Mutating a nanobody against Csm2

The nanobody covers a mostly helical surface of the CRISPR system Cms protein Csm2 from Gammaproteobacteria, where hydrophobic and charged side chains lie close together. All structures and binding outcomes here are computational estimates, and none has been measured.

Target sequence: MSYQSNQNRTASINLTPIILVTPSAELYDTLAESTAKTIANPAKRGVNKASQLRGFYDELVMWEQRLRQATDIEFNQQLPLIRMINAKVAYAKGRDLVDENYFQLIRHCLNQIKDKETLRNCKLFLEAFMGFYKVYGEK

Starting nanobody: QVQLAESGGGLVQPGGSLRLSCSASGGTGGLWVMGWYRQAPGKQRELVASILMSGRPRTNYADSVKGRFTISRDNVEKRVYLEMNNLKPEDTAVYYCNAFVGMRDYWGQGTQVTVSS

Modelled complex:
């Protein structure tokens, strides 16, 4: 049964094809685009503003830049702090700044980060996402 | 750094047409979006139209201009165009070219469009 009214239905995000460990040809193109379309159409007004989402992307970029020359040991020591972005997104969700779809998207992406390569792929996916969000989410 | 050069503004009577052009120089790689915003006196800058410059052309238009304005691109020359038809006094504004590249917004200097009888 739908948990939204027919008049206010928002498509639930399909996270399954977003695989960062083995990037498909579609990951930074059609998958990032369809994801951006979904996030740009929240059921509740005033959530998922581009400036809010940009802040989480910028934090991930900071981590990718900081850890570019890290050893595996150094990377693993910092991985818990990268995962703290999930808590920040959850806090933003609790304040109605982002919706459940965005929270689940970020959690899904961050859970796939295990090394410098998957961190880079996460950053690239979110970068592509933000580019499409400029088209679909521009207020 | 991305530099933008606009042209094509001017004075036109209601019902008339204008074509704006914007070229981009500098910048590298990545997914990017170009488009047009406008700002009338006393109002906030607002989106007019945008177009994805990479891959298939995806467009977005403000409701107020749909059916009258058309955005198009030339990917080779890194150019974007705005065909403005059936212009109304409410379209009077400074029009700014925008490029979103490398997660940064770049802006042109603006070109005045005035629709007056």

Numbering runs sequentially along each chain, without an antibody scheme. Each round mutates the parent, the best nanobody so far.

1. What does V33->M/M103->W do? The binder's V33, in CDR1, touches target K134 and V135. M103, in CDR3, rests against target R54, Y57 and M130, and its backbone hydrogen-bonds to R54. Prediction: Predicted affinity is far lower, and no reliable pose emerges. Either larger side chain may crowd the interface, but their effects cannot be separated.

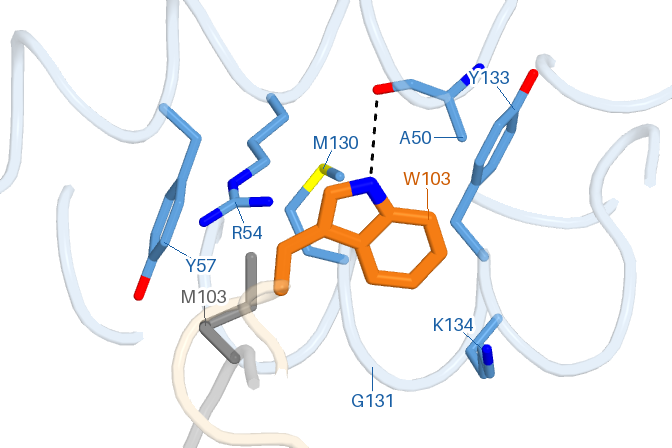
M103->W near target R54, Y57 and M130, with the old side chain gray, the new one orange and target residues blue. Here and below, any dashes link polar atoms that lie close in one sampled model; the text follows the consensus of the predictions, so the two can differ.

2. How does G29->S/L31->M fare in CDR1, where G29 has no lasting contact and L31 lies against target A128, G131 and F132? Prediction: Predicted affinity is higher, and both mutations are carried forward. M31 meets the same residues, while S29 has no steady partner. Flexible methionine might fit this patch better, or serine might influence the loop.

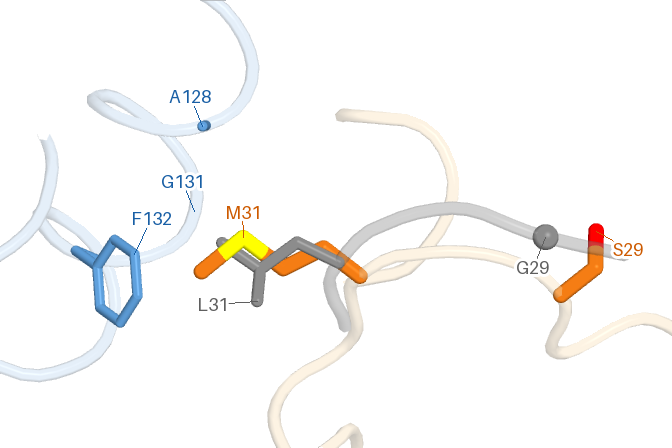
G29->S/L31->M with target A128, G131 and F132.

3. What follows from R58->E/F100->H? In CDR2, R58 forms a salt bridge with target E33 and touches target Y136; in CDR3, F100 leans on target K134. Prediction: The pair gives far lower predicted affinity and an uncertain pose. Glutamate could repel E33, and histidine could cover the lysine's hydrocarbon stem less well; either may be responsible.

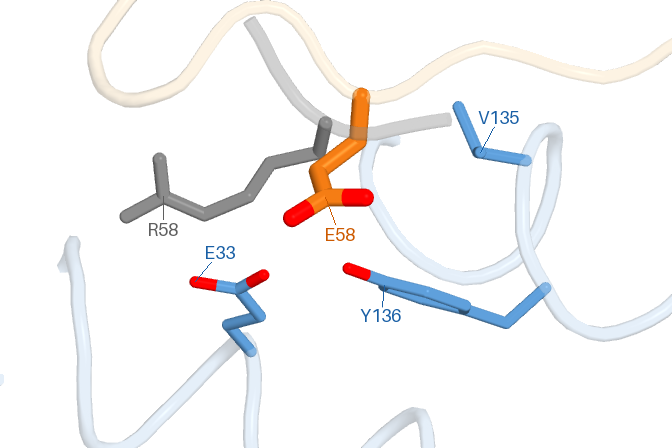
R58->E with target E33, V135 and Y136.

4. What if L52->E puts a charge in CDR2, where leucine contacts target F132? Prediction: Predicted affinity is far lower, with no dependable placement of the nanobody. A carboxylate probably pays heavily for giving up water beside an aromatic ring.

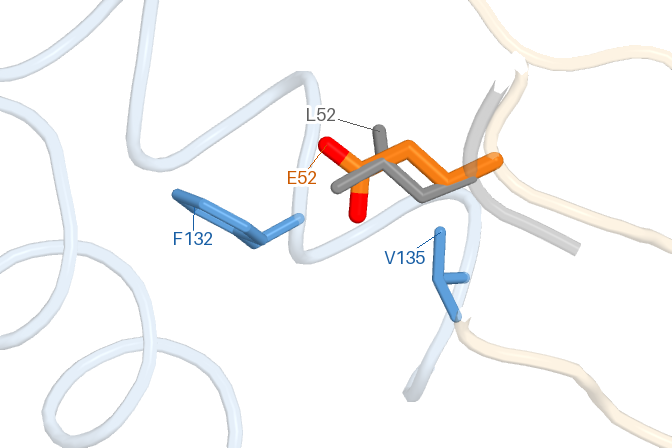
L52->E with target F132 and V135.

5. How does V33->I, which adds one carbon, affect the position touching target K134 and V135? Prediction: Predicted affinity ends up far lower. Isoleucine touches the same residues, so the contacts do not explain the loss, though space here may be tight.

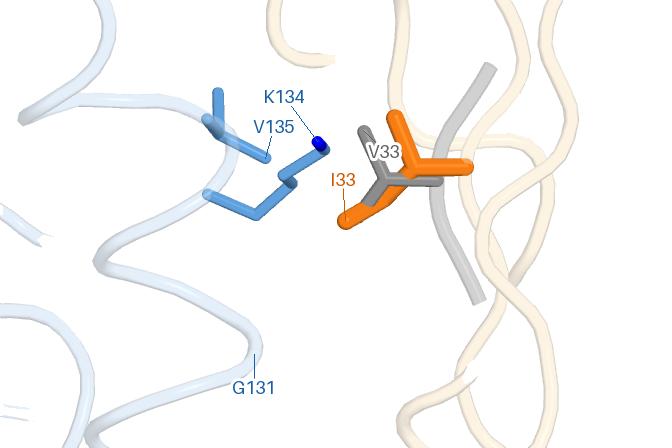
V33->I with target G131, K134 and V135.

6. What happens with D105->M in CDR3, where aspartate makes a salt bridge to target K134? Prediction: The mutant has far lower predicted affinity and no trustworthy pose. Neutral methionine cannot balance the lysine's charge, which likely contributes.

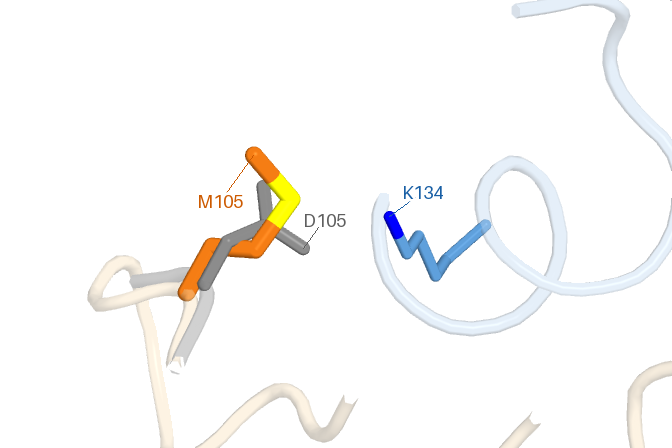
D105->M with target K134, overlaid on the parent's pose.

7. What comes of R58->G, removing the side chain that pairs with target E33 and touches target Y136? Prediction: Predicted affinity is higher, making this the new parent. G58 only grazes target V135 and Y136, but the binder's R56 now pairs with E33 and its L52 reaches V135. Glycine may let CDR2 settle differently while a neighbor supplies the charge.

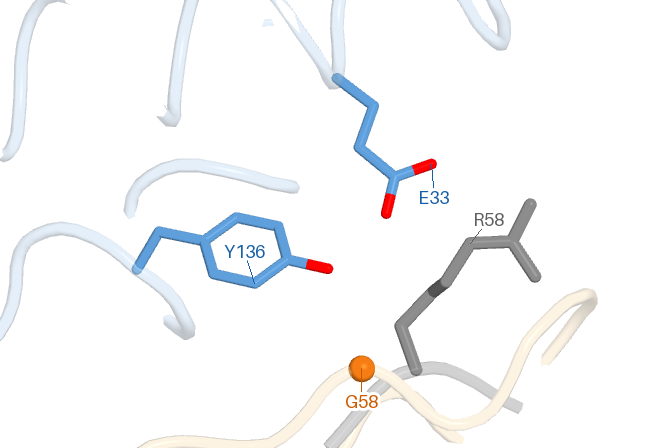
R58->G with target E33 and Y136.

8. What does F100->I do where the aromatic ring lies against target K134? Prediction: It leaves predicted affinity far lower and the pose unresolved. A flat ring may support the lysine in a way that branched isoleucine cannot, although both are hydrophobic.

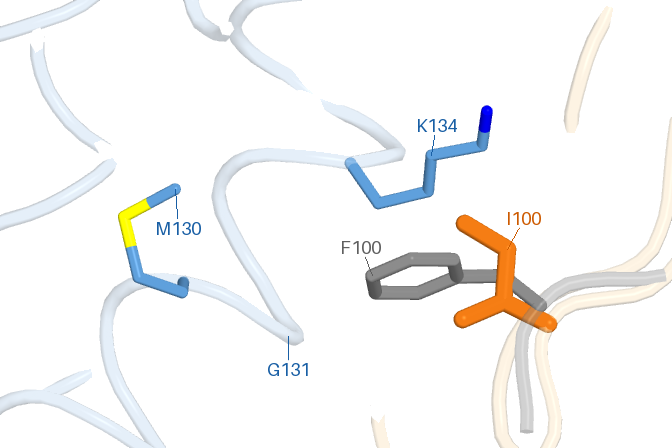
F100->I with target M130, G131 and K134, overlaid on the parent's pose.

9. How does L52->S fare, with leucine now touching target F132 and V135? Prediction: Predicted affinity is far lower, and no convincing pose appears. Serine is small and polar; together with the glutamate result, this suggests that the patch needs hydrophobic cover.

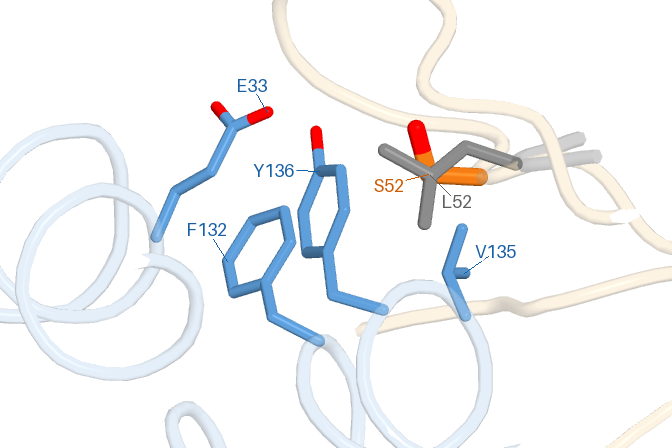
L52->S with target E33, F132, V135 and Y136.

10. What about M31->L/M103->F? Here M31 touches target G131 and F132, while M103 meets target R54, Y57, E127 and M130. Prediction: Together they give far lower predicted affinity. L31 has no steady contact, and F103 keeps the backbone hydrogen bond to R54 but stops packing against it. Either loss could matter.

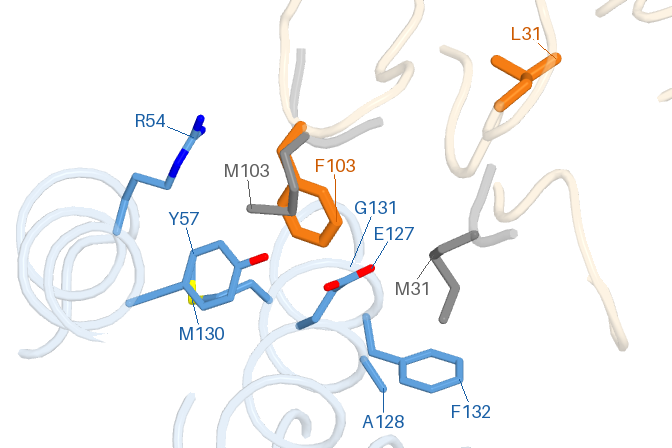
M31->L/M103->F with target R54, Y57, M130, G131 and F132.

11. What if D105->E lengthens the acid paired with target K134? Prediction: Predicted affinity is far lower, and the complex cannot be modelled reliably. Since the charge is unchanged, aspartate's shorter reach probably matters too.

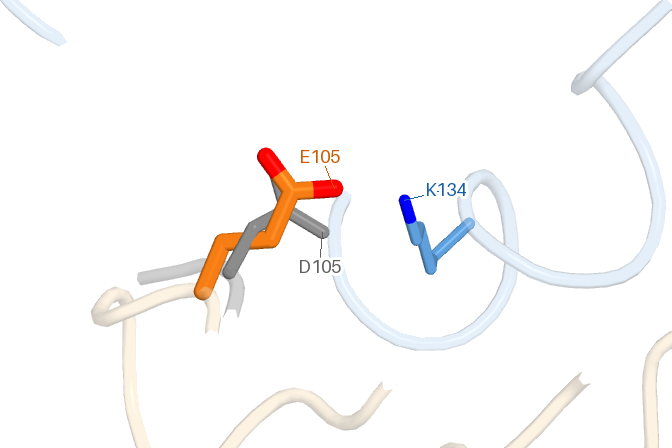
D105->E with target K134, overlaid on the parent's pose.

12. What does L52->F bring to the position touching target F132 and V135? Prediction: Predicted affinity is about the same, so the parent keeps leucine. F52 retains those contacts and adds target Y136, while the binder's R56 gains packing against target E33 and F132. Hydrophobic character seems sufficient, with no clear benefit from extra bulk.

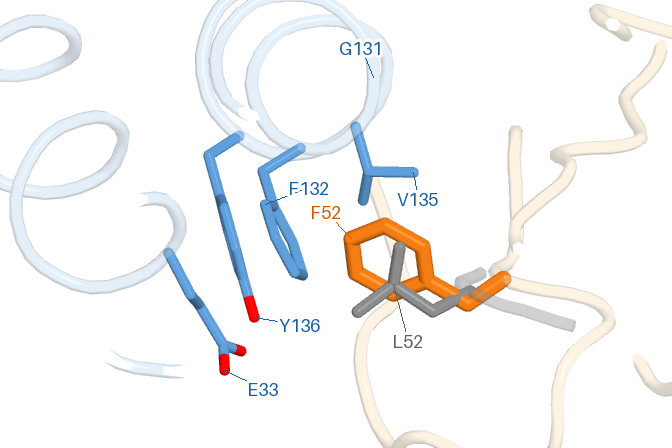
L52->F with target F132, V135 and Y136.

13. How does T59->I play out in CDR2, where threonine only brushes target V135 and Y136? Prediction: The mutant shows higher predicted affinity and becomes the parent. I59 stays just as peripheral, but the binder's S50 gains a hydrogen bond to the V135 backbone. The benefit may be indirect, through a shift in CDR2.

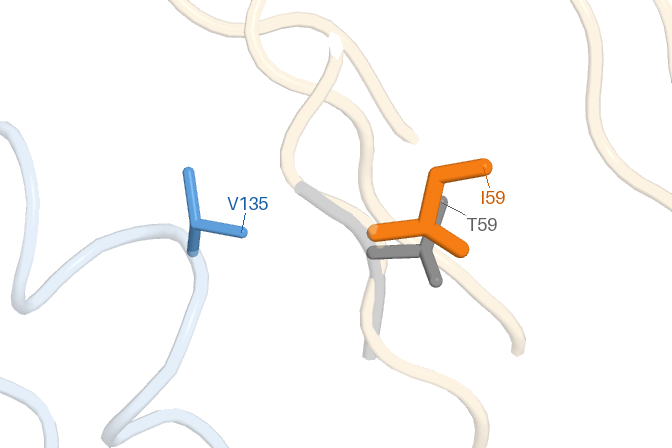
T59->I with target V135.

14. What does S54->T change at a CDR2 position with no steady target contact? Prediction: Predicted affinity is lower. T54 also lacks a partner, yet in CDR1, M31 loses target A128, G131 and F132, while the binder's W32 picks up A128 and G131. The added methyl may disturb the neighboring loop.

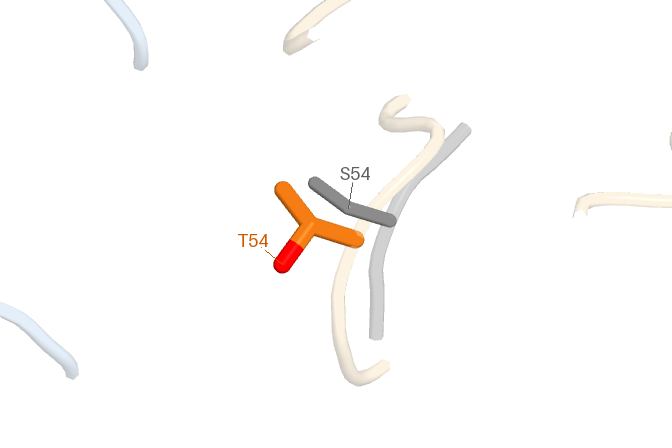
S54->T, with no target residue close enough to draw.

15. What results from M103->V, where methionine spans target R54, Y57, E127 and M130? Prediction: This gives far lower predicted affinity. Valine keeps the backbone hydrogen bond to R54 but misses M130. The binder's M31 also loses its contacts, while its W32 and F100 gain some. A short, branched side chain probably fills this site poorly.

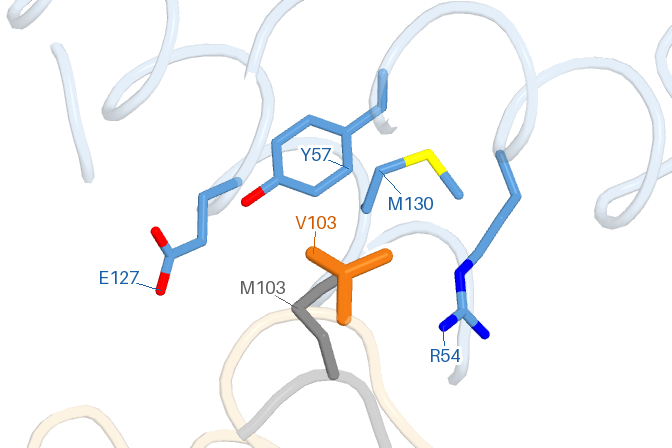
M103->V with target R54, Y57, E127 and M130.

16. What if D105->L replaces the acidic partner of target K134 with a similarly shaped hydrocarbon? Prediction: Predicted affinity is far lower, without a credible pose. Taken with methionine and glutamate, this suggests that the position needs both negative charge and short length.

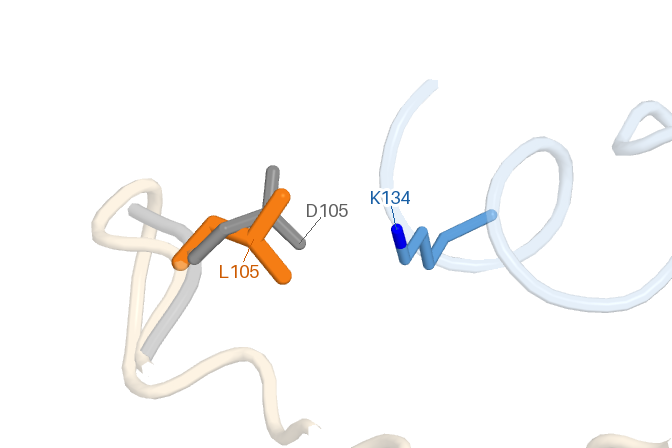
D105->L with target K134, overlaid on the parent's pose.

17. How does S50->T fare in CDR2, where serine hydrogen-bonds to the backbone of target V135? Prediction: Predicted affinity is higher, and the mutation is kept. Threonine preserves the bond and also presses against V135, probably through its added methyl.

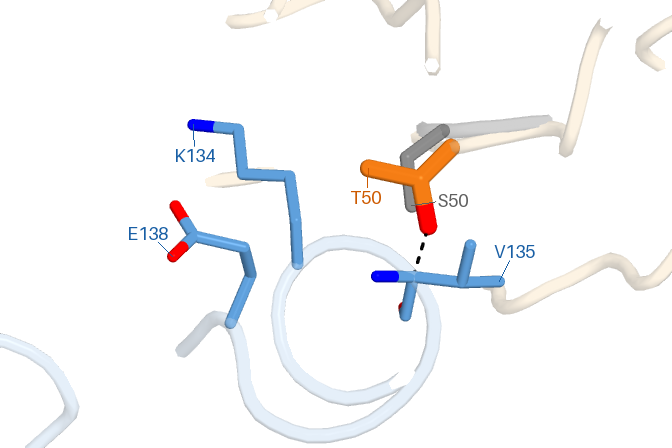
S50->T with target K134, V135 and E138.

18. What does R56->K do in CDR2, where arginine forms salt bridges with target D29 and E33? Prediction: Predicted affinity is essentially unchanged, and the parent stands. Lysine makes no lasting contact, so these bridges may contribute little, perhaps because water competes for the charges.

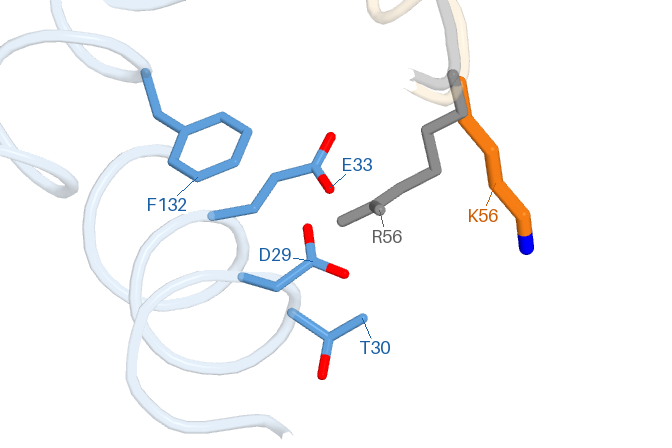
R56->K with target D29, T30, E33 and F132.

The best design comes from round 17 and carries G29->S/L31->M/S50->T/R58->G/T59->I. Its predicted affinity is far higher than that of the starting nanobody, and its interface is modelled with confidence.

Final nanobody: QVQLAESGGGLVQPGGSLRLSCSASGGTSGMWVMGWYRQAPGKQRELVATILMSGRPGINYADSVKGRFTISRDNVEKRVYLEMNNLKPEDTAVYYCNAFVGMRDYWGQGTQVTVSS

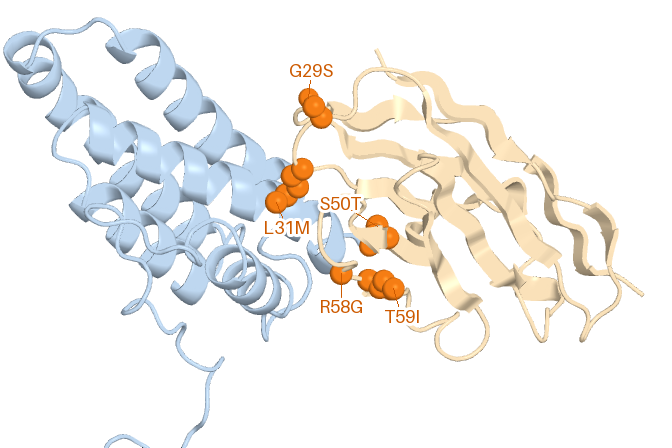
The whole final complex, with the target pale blue, the binder pale orange and side chains that differ from the start as orange spheres.

The predictions favor a binder that closely surrounds target K134 and V135. Around K134, they favor aspartate at binder position 105, phenylalanine at 100 and the small valine at 33. The binder's Y37 and N98 also hydrogen-bond to this lysine, although neither is varied. Around target V135 and F132, they favor threonine at binder position 50, offering both a hydroxyl and a methyl, and a hydrophobic leucine or phenylalanine at 52.

Elsewhere on the binder, the predictions favor long, flexible methionine at 103, across target R54, Y57 and M130. Methionine at 31 covers target A128, G131 and F132, though it is never tested alone. Glycine at 58 and isoleucine at 59 appear to help indirectly, and serine is preferred to threonine at 54. The changes to avoid, by these predictions, are extra bulk at 33, polar or acidic residues at 52, isoleucine at 100, valine at 103, and a longer or uncharged side chain at 105.